# Interface replacements in a minibinder against a Streptomyces LuxR family regulator

An arginine on a helix of the target, a LuxR family transcriptional regulator from Streptomyces, offered both a positive charge and a long side chain to pack against. A 94-residue minibinder was modelled against the site around it. Structures and outcomes alike came from computation, with binding judged by a score for the predicted interface rather than by experiment.

Target sequence: MPATSRPQSAPALSHRERQVLAHIAEGLSHKQVARRLGISVHTVSTYLRRIRTKRTAPTVAHLVHLSHTENAAASAPTGPRPAP

Starting binder: SEAAEKERIISIFEDFVKRQSKRIKNKKKVERKLKELKELYRSKPGYTKEDFRDEVLDLVIRNSSDDIKEIYKDAAKEFGFEVEDDKNGTLRLR

In silico complex, binder last:
Amino acid sequence: MPATSRPQSAPALSHRERQVLAHIAEGLSHKQVARRLGISVHTVSTYLRRIRTKRTAPTVAHLVHLSHTENAAASAPTGPRPAP
Amino acid sequence: SEAAEKERIISIFEDFVKRQSKRIKNKKKVERKLKELKELYRSKPGYTKEDFRDEVLDLVIRNSSDDIKEIYKDAAKEFGFEVEDDKNGTLRLR
């Protein structure tokens, strides 16, 4: 079994990481996220760094793009689905 | 057990906050916020010990005097972590 520095599936985001990512994806600034969560802007930046590492995303903009792509893929399927 | 481990970690951070009390400017605010963080850690699925650690440390730093380097050094000694200085002057535990 090959072992890499990256797991076979992306690591799960923590509760806080999911909250931060969701707010950033909605277009909130770091200051707005900090106010909403009752944490500092520094801690928001720490969470974004942890998320970027878990998703191998070079920028916050890349991370937001990935978030939108994942949300679209998670939409409920409609009608019959083809099976491979 | 996971619940017992969470209570052990909570106790460690409560002791840390207590040791910082002379540096803390607004003790009532810190106590109230710490109670909220403990409840999150005990009950919120997916709220990790790393989330708890980072938010407790942030709480203490933001409500403390000018001795933030000493607070990080105390945290590193009490929790067994290394303090890292990222080249922007931001300290964090590893």

That arginine, R16, faced the binder's third helix, which presented the acidic residues D51, D54, E55 and D58. The preceding binder loop lay against target H15. Each trial was made on the best design so far, called the baseline, and compared with it.

## Trial 1: D58N

Binder replacement D58N was predicted to bind far worse. On helix 3, D58 had hydrogen-bonded to target S40, including its backbone, and to T43. Asparagine is similar in size but neutral, and exchanges an acceptor oxygen for a donor group. The variant could not be placed reliably, suggesting that this polar patch favored a carboxylate.

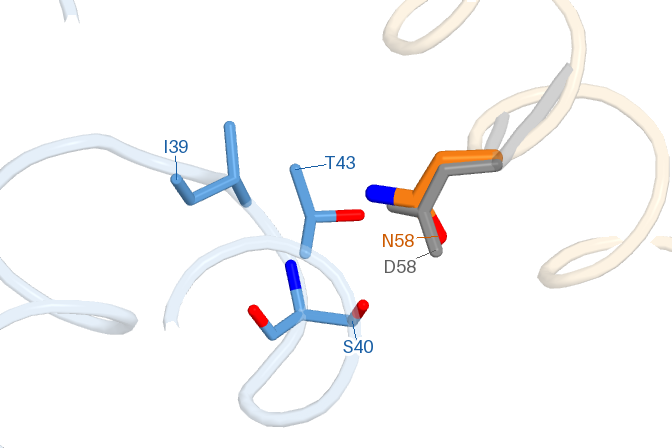
Binder D58N is overlaid on the earlier pose near target I39, S40 and T43, with the old side chain gray, the new one orange and target residues blue. Throughout, dashed lines are the polar contacts of just the one model drawn; a bond that most other predictions lack is treated as absent in the text.

## Trial 2: D51I

D51I, also on helix 3, was far inferior by the score. The aspartate had hydrogen-bonded to target S14, formed a salt bridge with R50 and rested against R16 and Y47. Isoleucine removed a charge close to target E17 but could supply neither polar interaction, which may explain why no dependable binding mode emerged.

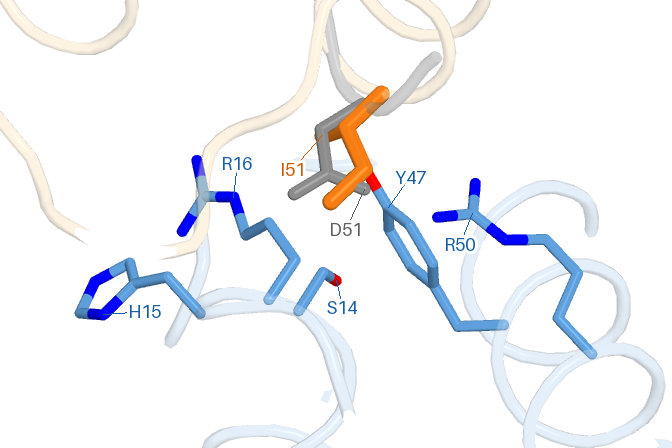
Binder D51I is overlaid on the earlier pose near target S14, R16, Y47 and R50.

## Trial 3: E39A, E55Q and R62K

Together, E39A, E55Q and R62K made predicted binding much worse, and the binder's placement became uncertain. Binder E55 had formed a salt bridge with target R16, hydrogen-bonded to Y47 and touched I39. Binder R62 had leaned on target S40, while E39 on helix 2 had no stable contact. Neutralizing E55 was a plausible cause, although it was not isolated.

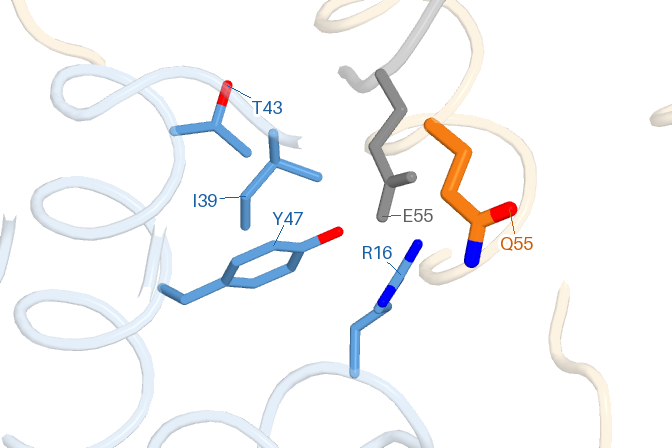
Binder E55Q is shown with target R16, I39, T43 and Y47.

## Trial 4: K49V, E55N and E70S

The combination of K49V, E55N and E70S was greatly inferior by the score and gave no trustworthy complex. Of these binder positions, only 55 had consistently met the target. Asparagine lacks both the charge and the reach of glutamate, so it probably served target R16 and Y47 poorly, though the other replacements could have disturbed the binder's helices.

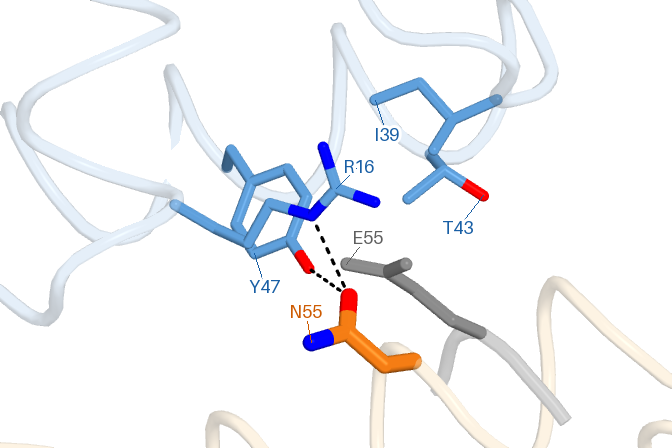
Binder E55N is shown with target R16, I39, T43 and Y47.

## Trial 5: P45E

P45E was predicted to bind better and became the baseline. This binder loop proline had only grazed target H15 and R18, and the glutamate merely brushed H15. Elsewhere, binder T90 lost its contact with target H42. The contacts did not explain the gain, although a freer loop or added negative charge near a basic surface might have helped.

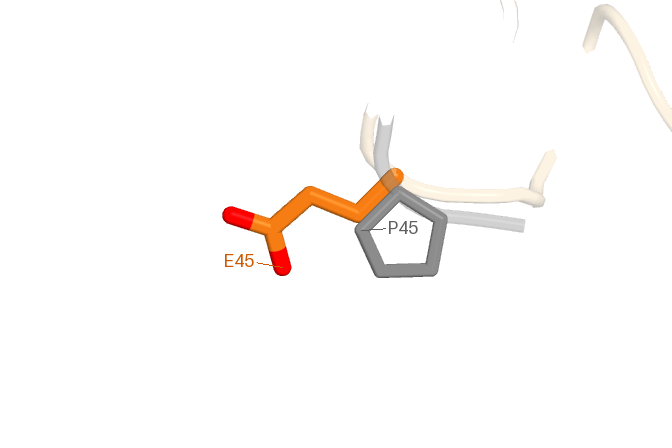
Binder P45E is shown with no target residue close enough to be drawn.

## Trial 6: G46Y, Y47D and D51R

With G46Y, Y47D and D51R, the binder was expected to bind far worse, and its position was unresolved. Binder G46 had shared a backbone hydrogen bond with target H15, and binder Y47 had lain against target R16. The replacements added bulk at the former and removed the latter's ring, while D51R reversed the charge facing target R50. Any of them could have been responsible.

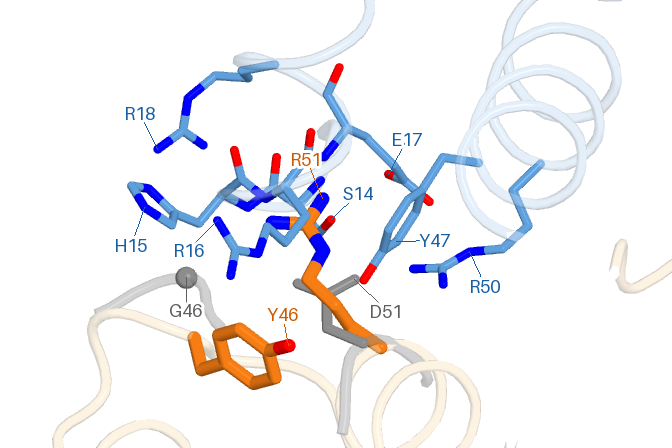
Binder D51R and G46Y are overlaid on the earlier pose near target S14, H15, R16 and R50.

## Trial 7: R53I

By the score, R53I was far inferior. On helix 3, R53 had sat near the like charge of target R50, whereas isoleucine made no lasting contact. A backbone hydrogen bond between binder E50 and target R50 disappeared, and binder T90 returned to target H42. Any relief of repulsion was apparently outweighed, perhaps by a shift in the helix.

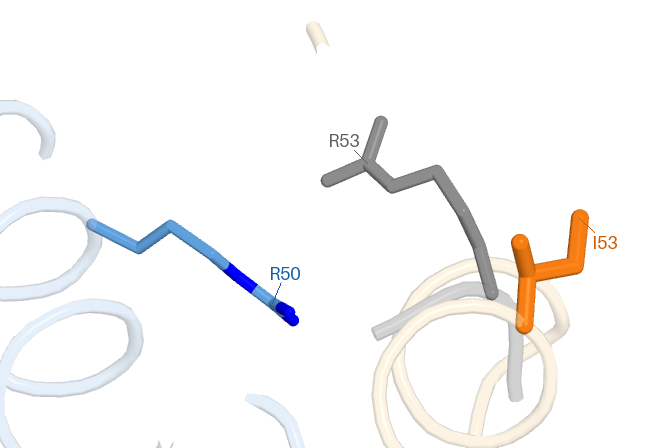
Binder R53I is shown with target R50.

## Trial 8: E55V

Predicted binding was much worse with E55V, and no reliable arrangement was found. Short, nonpolar valine could reproduce neither the salt bridge to target R16 nor the hydrogen bond to target Y47, and its branching suits helices poorly. This single replacement showed that position 55 mattered in its own right.

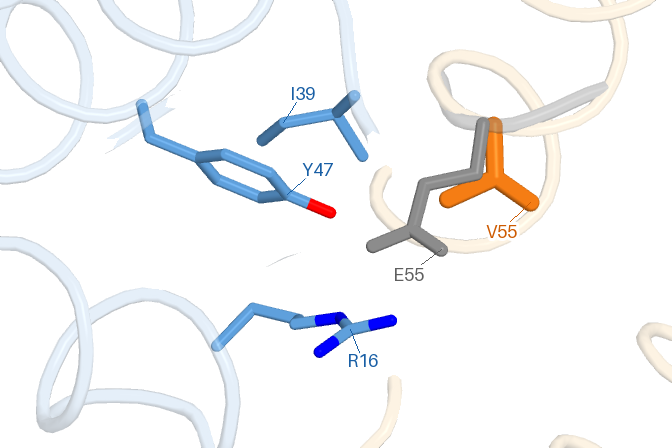
Binder E55V is overlaid on the earlier pose near target R16, I39 and Y47.

## Trial 9: K44L, R62K and G89Y

The variant carrying K44L, R62K and G89Y was inferior by the score. Binder L44 still lay against target H15. Binder K62 kept the arginine's hydrogen bond to the target G38 backbone but lost its packing against I39 and S40. On the binder's second strand, Y89 made no persistent contact, and R92 gained one with target R49. Reduced packing at position 62 was one possible cause.

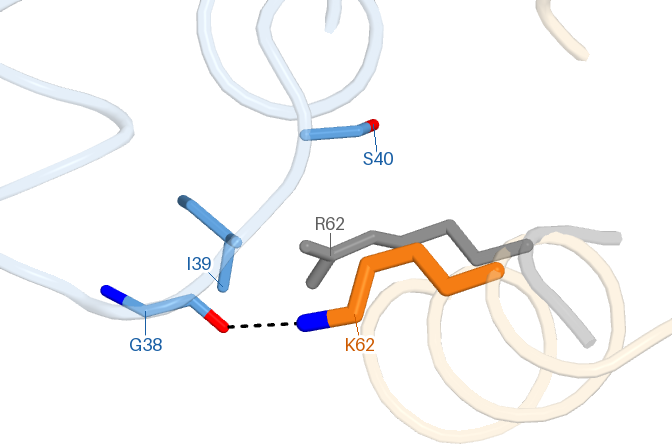
Binder R62K is shown with target G38, I39 and S40.

## Trial 10: L37Y, D54L and E78K

The set L37Y, D54L and E78K was superior by the score and was carried forward. Binder position 54 exchanged a salt bridge with target R50 for packing against T43, T46 and Y47, whose methyl groups and aromatic ring plausibly suited leucine. On helix 2, Y37 gained a hydrogen bond to the target G38 backbone. Binder K78 had no regular contact, and R53 no longer lay close to target R50. No replacement could be credited alone.

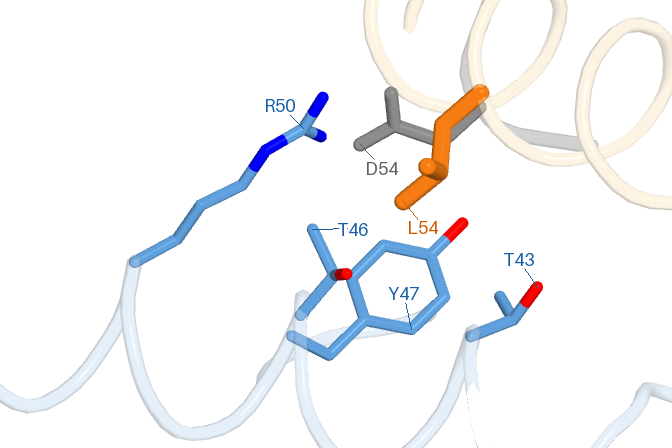
Binder D54L is shown with target T43, T46, Y47 and R50.

## Trial 11: E45Q, D51Q and L54H

E45Q, D51Q and L54H gave far worse predicted binding, with no well-defined docking. Glutamine at binder position 51 removed the charge that had paired with target R50, and histidine put a polar ring where leucine had met target T43, T46 and Y47. Either seemed a likelier cause than the peripheral E45Q, but their effects were not separated.

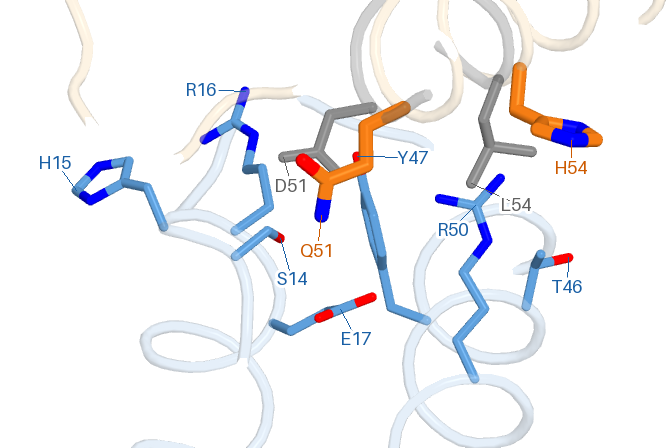
Binder D51Q and L54H are overlaid on the earlier pose near target S14, T46, Y47 and R50.

## Trial 12: K33L, L40Q and G46Y

A binder with K33L, L40Q and G46Y was far inferior by the score and could not be positioned with confidence. On helix 2, K33 had hydrogen-bonded to the target G38 backbone, which a leucine side chain cannot do, while L40 had only skimmed target R16. Tyrosine may have distorted the loop at target H15, but here, as in trial 6, G46Y was not tested alone.

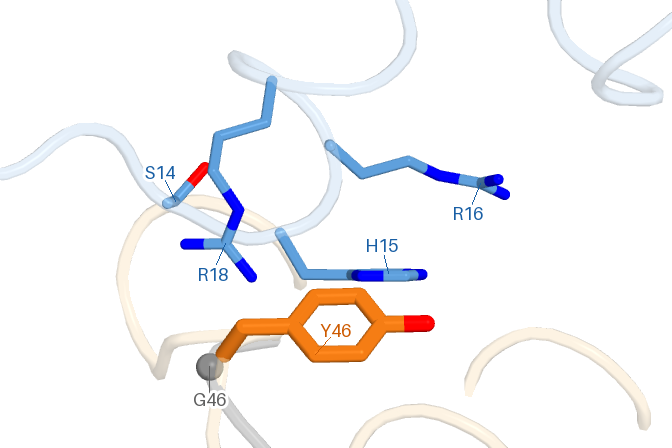
Binder G46Y is overlaid on the earlier pose near target S14, H15, R16 and R18.

## Trial 13: Q20N

Q20N left the score essentially unchanged and was not retained. Neither amide at this position on the binder's first helix engaged the target consistently, in keeping with the small effect of shortening it.

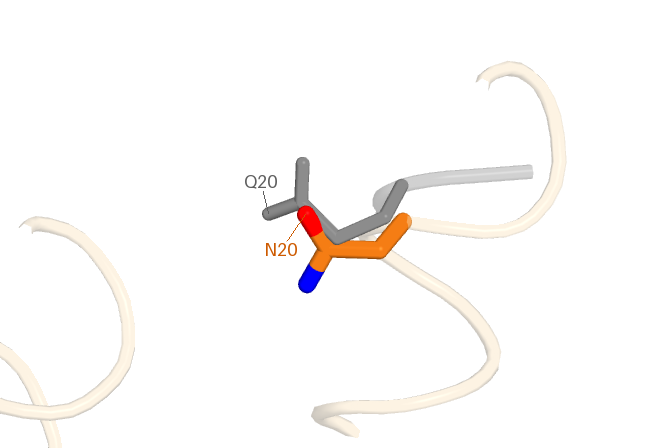
Binder Q20N is shown with no target residue near enough to appear.

## Trial 14: R23K, K44V and D85E

With R23K, K44V and D85E, the design was predicted to bind better and became the baseline. Binder V44 rested on target H15 as lysine had, while positions 23 and 85 made no sustained contact. Elsewhere, binder R62 moved from target S40 to H42, binder L93 gained a backbone hydrogen bond with target T46, and binder R94 approached the like charge of target R49. The gain may have been indirect and could not be assigned to one replacement.

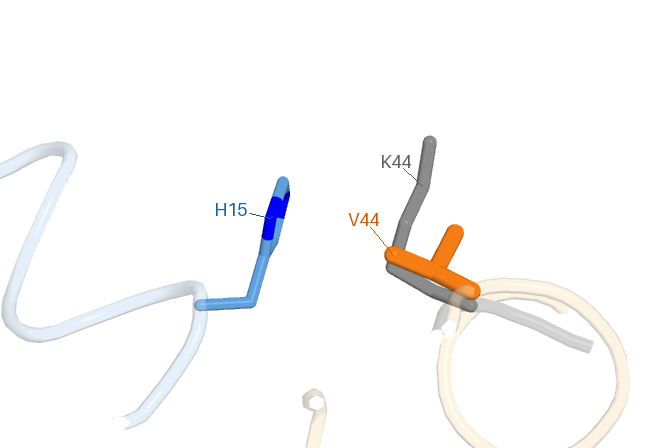
Binder K44V is shown with target H15.

## Trial 15: V44S, E55Y and E84W

V44S, E55Y and E84W together were greatly inferior by the score, leaving the complex uncertain. Serine offered target H15 less nonpolar surface, and tyrosine placed a bulky neutral ring where glutamate had paired with target R16. Binder E84, on strand 1, had lacked a stable contact. The result agreed with earlier losses at position 55 without isolating it.

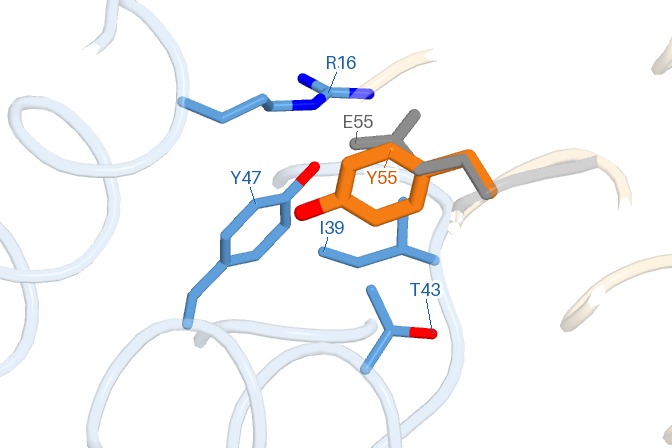
Binder E55Y is overlaid on the earlier pose near target R16, I39, T43 and Y47.

## Trial 16: L40V, D51F and E55G

Modelled binding was far worse with L40V, D51F and E55G, and no credible placement resulted. Binder L40 had been marginal, but the other replacements removed the carboxylates that had bonded to target S14, R16 and Y47. Those losses probably contributed, and glycine may also have loosened helix 3.

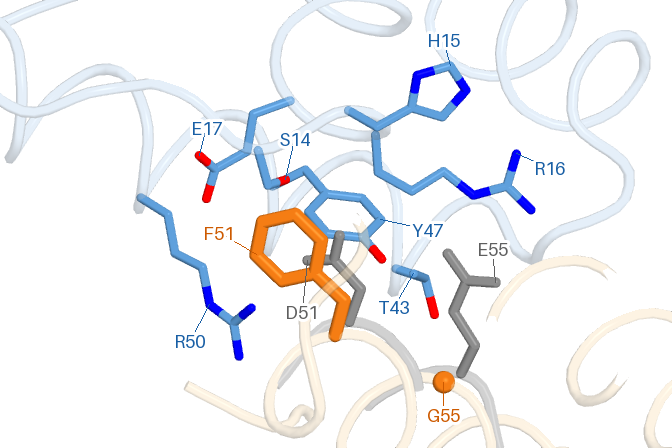
Binder D51F and E55G are overlaid on the earlier pose near target S14, R16, Y47 and R50.

## The design with R23K, L37Y, K44V, P45E, D54L, E78K and D85E

The best design came from trial 14 and included the replacements from trials 5 and 10. It was far superior to the start by the score, with a confidently predicted interface.

Final binder: SEAAEKERIISIFEDFVKRQSKKIKNKKKVERKLKEYKELYRSVEGYTKEDFRLEVLDLVIRNSSDDIKEIYKDAAKKFGFEVEEDKNGTLRLR

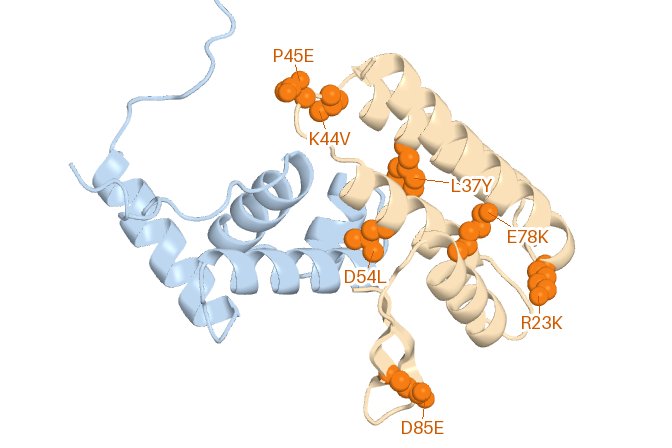
The final complex is shown with the target pale blue, the binder pale orange and side chains that differ from the start as orange spheres.

The predictions favored a binder helix bearing carboxylates at D51 for target S14, E55 for target R16 and Y47, and D58 for target S40 and T43. Every variant altering one of these, including a single replacement at each, fared far worse. Position 54 did not need an acid, since leucine there covered target T43, T46 and Y47 in an improved combination.

Around this helix, the favored binder offered hydrogen-bond donors K33 and Y37 to the target G38 backbone, V44 and the G46 backbone to target H15, and its own Y47 ring to target R16. The predictions argued most clearly against replacing D51, E55 or D58, even with similar amides, and against isoleucine at 53. With less certainty, because those replacements came in groups, they also disfavored tyrosine at 46, histidine at 54 and lysine at 62.